The target was a bacterial glutaredoxin.

Target sequence: MAKVLTYTVDYCPYCKKAKALLRDKGVDFEDIDITANEDEMREKLSGITGGRTTVPQIFINGVHVGGYTDLKALNDSGKLDEMLAQ

Starting minibinder sequence: QPPVTLRDLRSMIELFEDTLELIRRALRNPKFLANERARRFFERVFEEIEELRDIARSLRARDPEKIREIVDLKDEVYNLFKRLVEIYRRVVQ

The two are predicted to dock like this:
Amino acid sequence: MAKVLTYTVDYCPYCKKAKALLRDKGVDFEDIDITANEDEMREKLSGITGGRTTVPQIFINGVHVGGYTDLKALNDSGKLDEMLAQ
Amino acid sequence: QPPVTLRDLRSMIELFEDTLELIRRALRNPKFLANERARRFFERVFEEIEELRDIARSLRARDPEKIREIVDLKDEVYNLFKRLVEIYRRVVQ
């Protein structure tokens, strides 16, 4: 079963879209809501993503997938299903 | 579902502008400003919506996939707008 991790804020429309996509696929994911500690956590995101401070950021089995548009592209291509099956 | 149009994009820009105006009005109200948590939340939402509005305004007919991505945010942005209204009412009442 794949380990899926999201970094989000609770007011971000693309964050809501990303989580909805994962729910629709039946994926159990851990959401790290950074809203309460946003400035510090966006700095941490830069470190673990190689420079991105934006949300959402998605990791699957420790691999950085990117944001919502990256996740959607993987889903549309069928690659996401392959990654989740690991 | 029907293809997205430039009219749909224009409607989204209007929703973004309405959201930004709501926030500006709240941030000018001294009773609202006294609530630090609500104020910071509105300021962060302003930055997010302002960026989306600027992206939407830069789009042209030759960007149909990007227009669709913006228009597909309609329900989430509308729900966010409603949330801001509710917070404003709770804080200033």

All structures and changes in binding described here were predicted by computation, not measured.

## Round 1: L73I

Substituting L to I at position 73, in the binder's fourth helix, was predicted to tighten binding. Leucine had rested against target P13 and Y14, and isoleucine kept both while also reaching target K17. Nearby, the backbones of binder E69 and D72 gained hydrogen bonds to target Y14 and K17, respectively. Branching closer to the backbone may have let this stretch of helix settle more snugly. The I73 design became the incumbent, the best design so far and the basis for the next substitution.

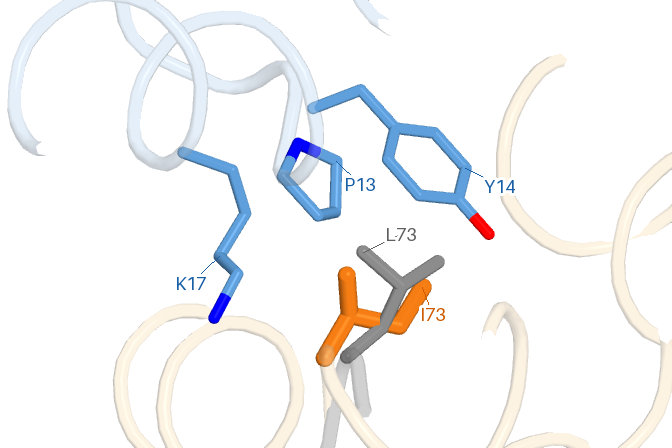
L to I at position 73, with the old side chain in gray, the new one in orange, and target P13, Y14 and K17 in blue. Each close-up shows one of several predicted models, with close polar atoms joined by dashes; the text goes by what most predictions agree on, which may be fewer bonds.

## Round 2: E76Y

The change of E to Y at position 76, also in helix 4, ranked far worse. Glutamate had lain against target P13, K16 and K17, whereas the tyrosine variant could not be placed reliably on the target. A bulky, neutral ring was plausibly a poor replacement for an acid beside these lysines. The incumbent kept E76.

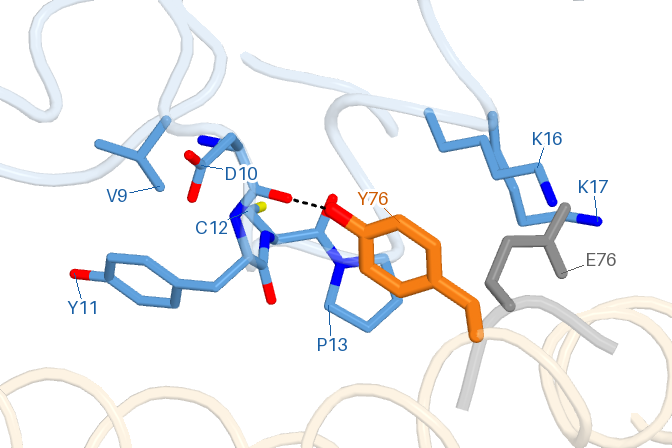
E to Y at position 76, shown with target residues including P13, K16 and K17.

## Round 3: E48M

In helix 3, E to M at position 48 outperformed the incumbent in silico. Glutamate had packed only against target Y11, while methionine extended across Y11, C12 and P13. A flexible, nonpolar side chain probably suited this hydrophobic patch better than a carboxylate, which is costly to remove from water. M48 was carried forward.

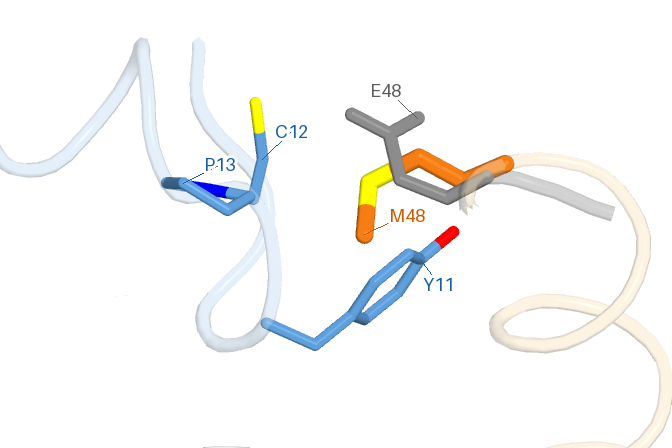
E to M at position 48, with target Y11, C12 and P13.

## Round 4: L80G

Going from L to G at position 80, in helix 4, was expected to hurt binding. Leucine had only grazed target Y11, and glycine made no lasting contact. So small a loss may not explain the result alone; glycine also tends to destabilize helices by making the backbone more flexible. L80 stayed.

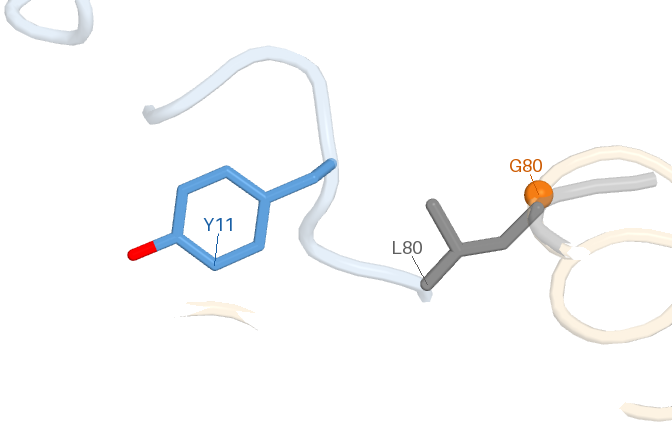
L to G at position 80, with target Y11.

## Round 5: L52Y

The variant with L to Y at position 52, in helix 3, was predicted to bind more tightly. Leucine had scarcely reached target Y14, but tyrosine lay against both P13 and Y14. Aromatic rings pair well with proline and with other aromatics, which may have outweighed the packing lost elsewhere: binder R44, E76 and V77 drew away from target Y11, K17 and P13, respectively. Y52 joined the incumbent.

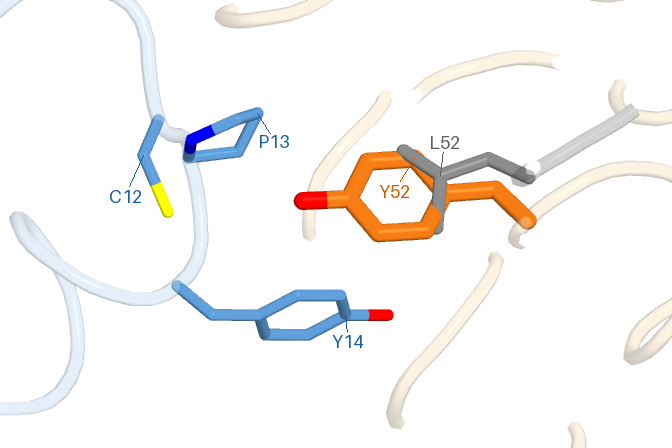
L to Y at position 52, with target C12, P13 and Y14.

## Round 6: F41H

Substituting F to H at position 41, in helix 3, was predicted to be neutral. Histidine leaned on target Y11 as phenylalanine had, suggesting that a smaller, more polar ring could do the same job. A salt bridge between binder R83 and target D10 disappeared without an evident net cost. The incumbent retained F41.

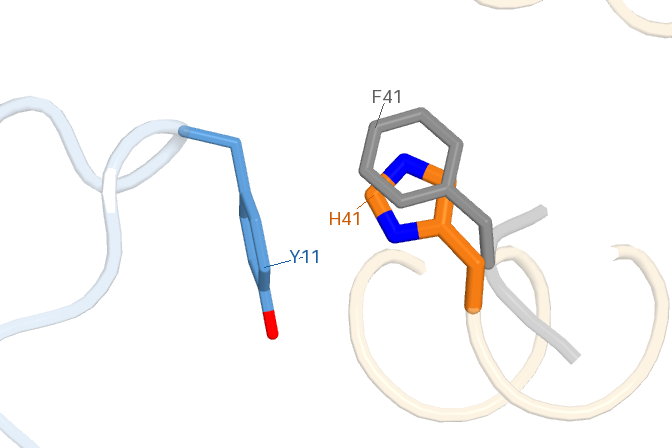
F to H at position 41, with target Y11.

## Round 7: L80Y

Back in helix 4, L to Y at position 80 was predicted to be strongly deleterious. Leucine had made only glancing contact with target Y11, yet with tyrosine the complex had no dependable arrangement. The larger ring may not have fitted. Together with the glycine result, this suggested a preference for a medium-sized, helix-friendly residue, and L80 remained.

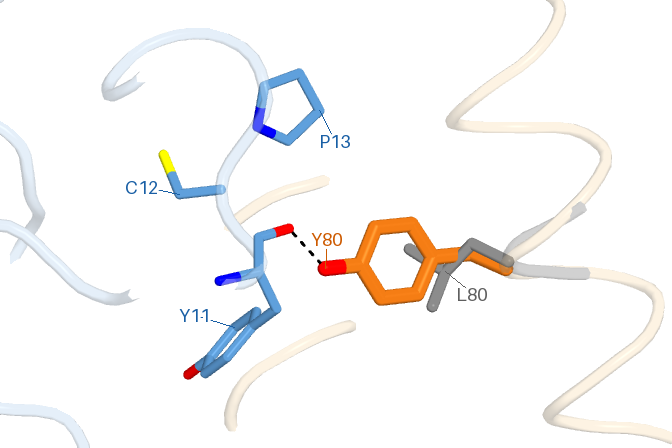
L to Y at position 80, with the old binder laid onto the new pose beside target Y11, C12 and P13.

## Round 8: F41I

The substitution of F to I at position 41 underperformed badly in silico. Phenylalanine had packed against target Y11, while the isoleucine variant found no convincing binding mode. Since histidine had been tolerated, a flat aromatic ring seemed to matter more here than hydrophobicity alone. F41 was kept.

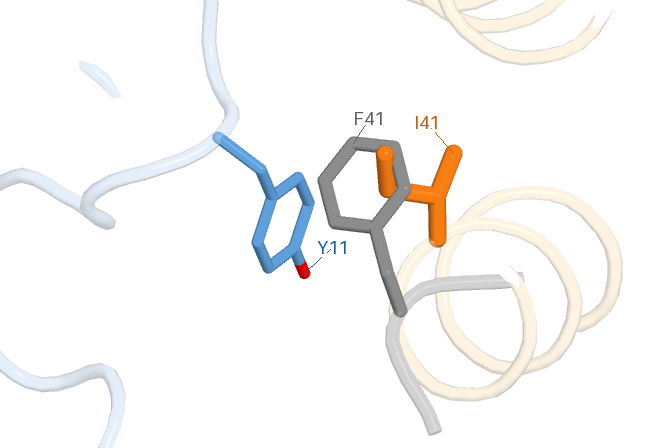
F to I at position 41, with target Y11 and the old binder superimposed on the new pose.

## Round 9: R44A

Changing R to A at position 44, in helix 3, was predicted to weaken binding. Arginine had packed against target E38 and formed salt bridges with E38 and D39, although it sat near the target's similarly charged R42. Alanine touched only target Y11, and the salt bridge from binder R40 to target D39 also vanished. Losing hold of the acidic patch probably cost more than relieving the repulsion saved. The incumbent was unchanged.

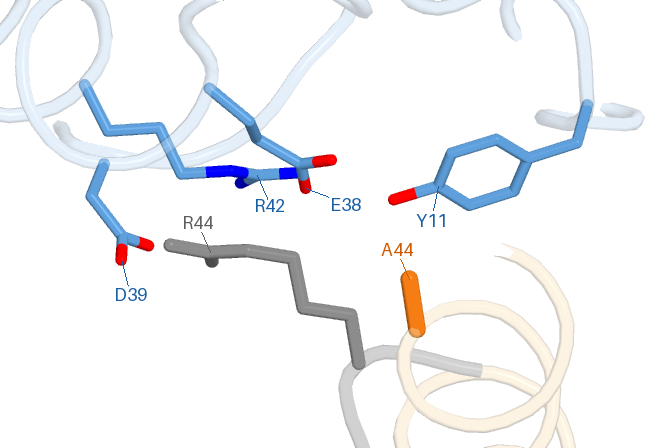
R to A at position 44, with target Y11, E38, D39 and R42.

## Round 10: M48E

Reverting M to E at position 48 ranked far worse. Methionine had covered target Y11, C12 and P13, but glutamate held only C12. Binder Y52 gained a hydrogen bond to the backbone of target Y14, and binder E69 traded its backbone hydrogen bond to Y14 for a salt bridge with target K17. These gains apparently could not replace the nonpolar packing, in agreement with round 3. M48 stayed.

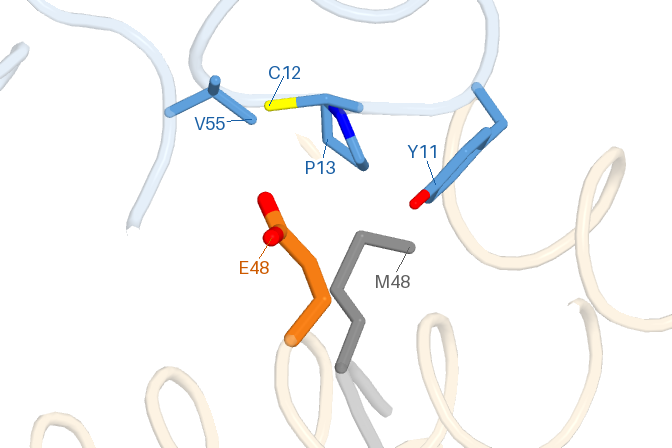
M to E at position 48, with target Y11, C12, P13 and V55.

## Round 11: E69D

In helix 4, E to D at position 69 was expected to help. Glutamate had contributed a hydrogen bond from its backbone to target Y14. Aspartate instead packed against target K17 and Y68, forming a salt bridge with the lysine and a hydrogen bond with the tyrosine. The shorter side chain seemed to put the same charge in a more useful place.

Elsewhere, binder Y52 gained a hydrogen bond to the backbone of target Y14, binder E65 paired with target K72, and binder R44 packed against target R42. Binder E76 lost its packing against target K16, and binder R83 its salt bridge to target D10. D69 was carried forward.

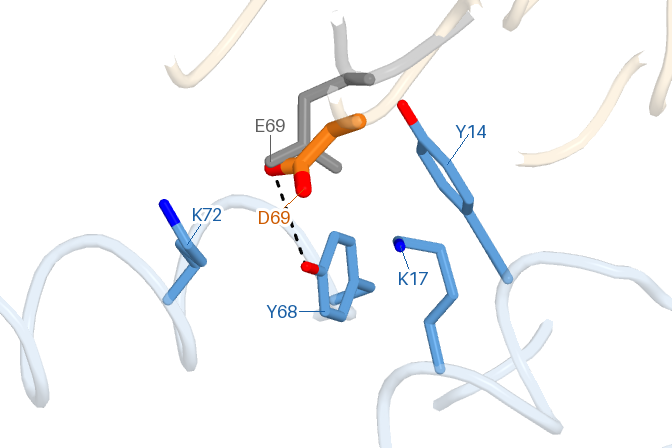
E to D at position 69, with target Y14, K17, Y68 and K72.

## Round 12: R44L, E47L, I55V and E76D

This round combined R to L at position 44, E to L at position 47 and I to V at position 55, all in helix 3, with E to D at position 76 in helix 4. The variant was predicted to bind far more weakly.

Binder L44 still touched target E38 but lacked arginine's salt bridge to D39 and its packing against R42. Binder L47 gave up glutamate's hydrogen bond to target T53 and its contact with T54, while binder V55 lost isoleucine's faint contacts with target Y14 and T69. Binder D76 preserved both the packing against target P13 and the salt bridge to K16. The lost polar interactions were a plausible cause, but no single substitution could be blamed. None was kept.

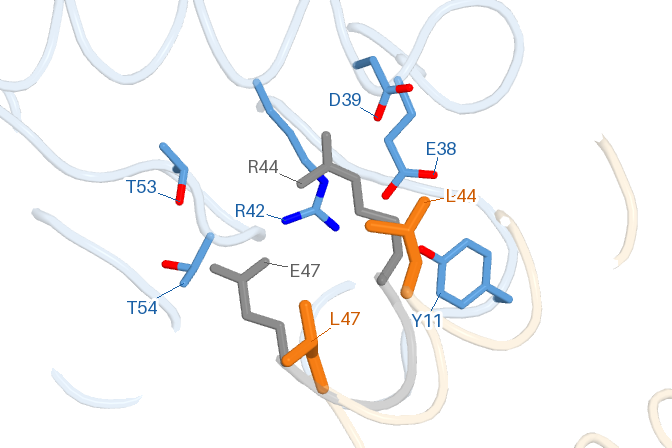
R to L at position 44 and E to L at position 47, with target Y11, E38, D39, R42, T53 and T54.

## Round 13: Y52L

Reverting Y to L at position 52 was expected to hurt binding greatly. Leucine still met target Y14, but lost tyrosine's packing against P13 and its hydrogen bond to the Y14 backbone. The ring and its hydroxyl had been removed together, so either could have accounted for the result. The incumbent kept Y52.

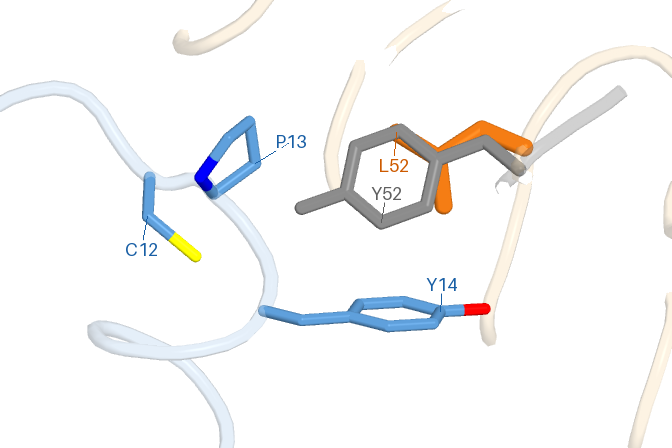
Y to L at position 52, with target C12, P13 and Y14.

## Round 14: Y52F

The change of Y to F at position 52 ranked far worse. Phenylalanine preserved the packing against target P13 and Y14 but had no hydroxyl to bond with the Y14 backbone, which suggested that the ring alone was not enough in this design.

Other contacts shifted too. Binder R44 and D69 stopped packing against target R42 and K17, respectively, and binder E65 lost its salt bridge to target K72. A new backbone hydrogen bond from binder D69 to target Y14 and a restored salt bridge from binder R83 to target D10 apparently did not compensate. Y52 remained.

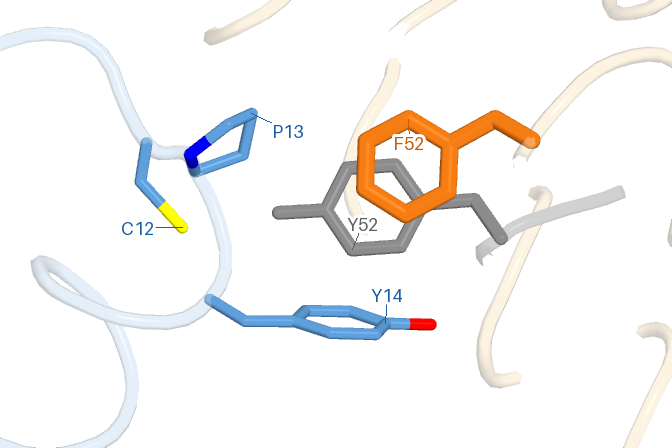
Y to F at position 52, with target C12, P13 and Y14.

## Round 15: I70H

Substituting I to H at position 70, in helix 4, underperformed in silico. Both residues merely brushed target Y14, so direct contacts did not explain the result. Histidine may have disturbed its neighbors: binder Y52 lost its hydrogen bond to the target Y14 backbone and binder D69 its packing against target K17, although binder R83 regained its salt bridge to target D10. I70 was retained.

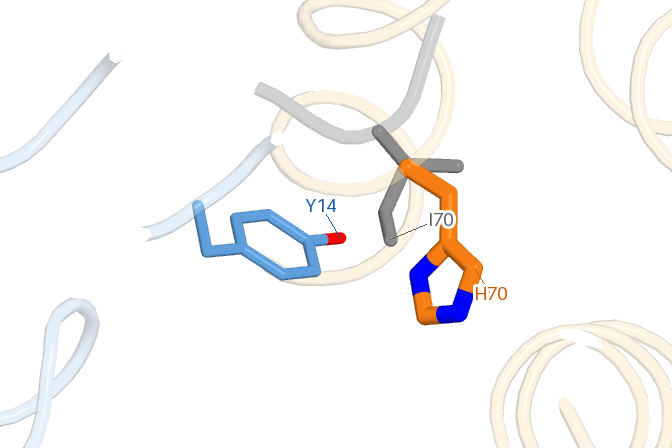
I to H at position 70, with target Y14.

## Round 16: T19V, E36R, R44Y and E65D

This round brought together T to V at position 19 in helix 1, E to R at position 36 and R to Y at position 44 in helix 3, and E to D at position 65 in helix 4. The combination was predicted to be beneficial.

Binder position 19 had no persistent target contact before or after. Binder R36 formed a salt bridge to target D39, where glutamate had not engaged the target. Binder Y44 spread across target E38, D39 and R42, replacing arginine's salt bridge to D39 with a hydrogen bond and removing a positive charge beside R42. Binder D65 only just reached target K72, losing glutamate's salt bridge. A better match to the charges around target D39 may have explained the gain, though no substitution was tested alone. All were carried forward.

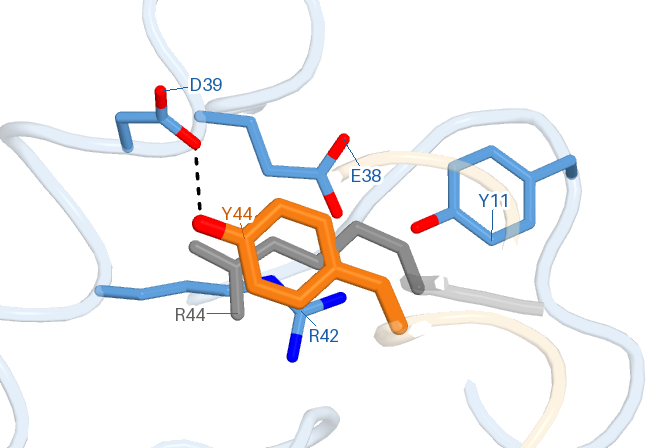
R to Y at position 44, with target Y11, E38, D39 and R42.

## The final design

The design from round 16 was the best overall and ranked far better than the starting minibinder. It carried V19, R36, Y44, M48, Y52, D65, D69 and I73.

Final sequence: QPPVTLRDLRSMIELFEDVLELIRRALRNPKFLANRRARRFFEYVFEMIEEYRDIARSLRARDPDKIRDIVDIKDEVYNLFKRLVEIYRRVVQ

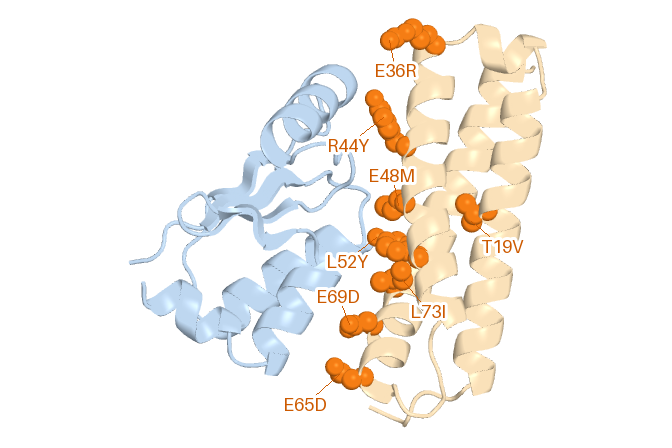
The whole final complex, with the target in pale blue, the binder in pale orange, and side chains that differ from the start as orange spheres.

## What this target wanted from a binder

The predictions favored close nonpolar and aromatic packing over target Y11, C12, P13 and Y14. On the binder, that meant methionine at 48, isoleucine at 73 and an aromatic ring at 41, with V45 alongside. Position 52 called for tyrosine, apparently for both its ring and its hydroxyl.

Around this center, the favored designs matched the target's charges. Binder acids D69, D72 and E76 faced target K16 and K17, with the short aspartate at 69 also bonding to target Y68. Binder R36 and R40 paired with target D39, while position 44 seemed best served by a large side chain able to make a polar contact with that same acid. Binder E47 rested against target T54.

The predictions argued against glutamate at binder position 48, leucine or phenylalanine at 52, isoleucine at 41, alanine at 44 and tyrosine at 76. They also favored keeping I70 and L80, where every replacement tried ranked lower even though the original side chains hardly touched the target.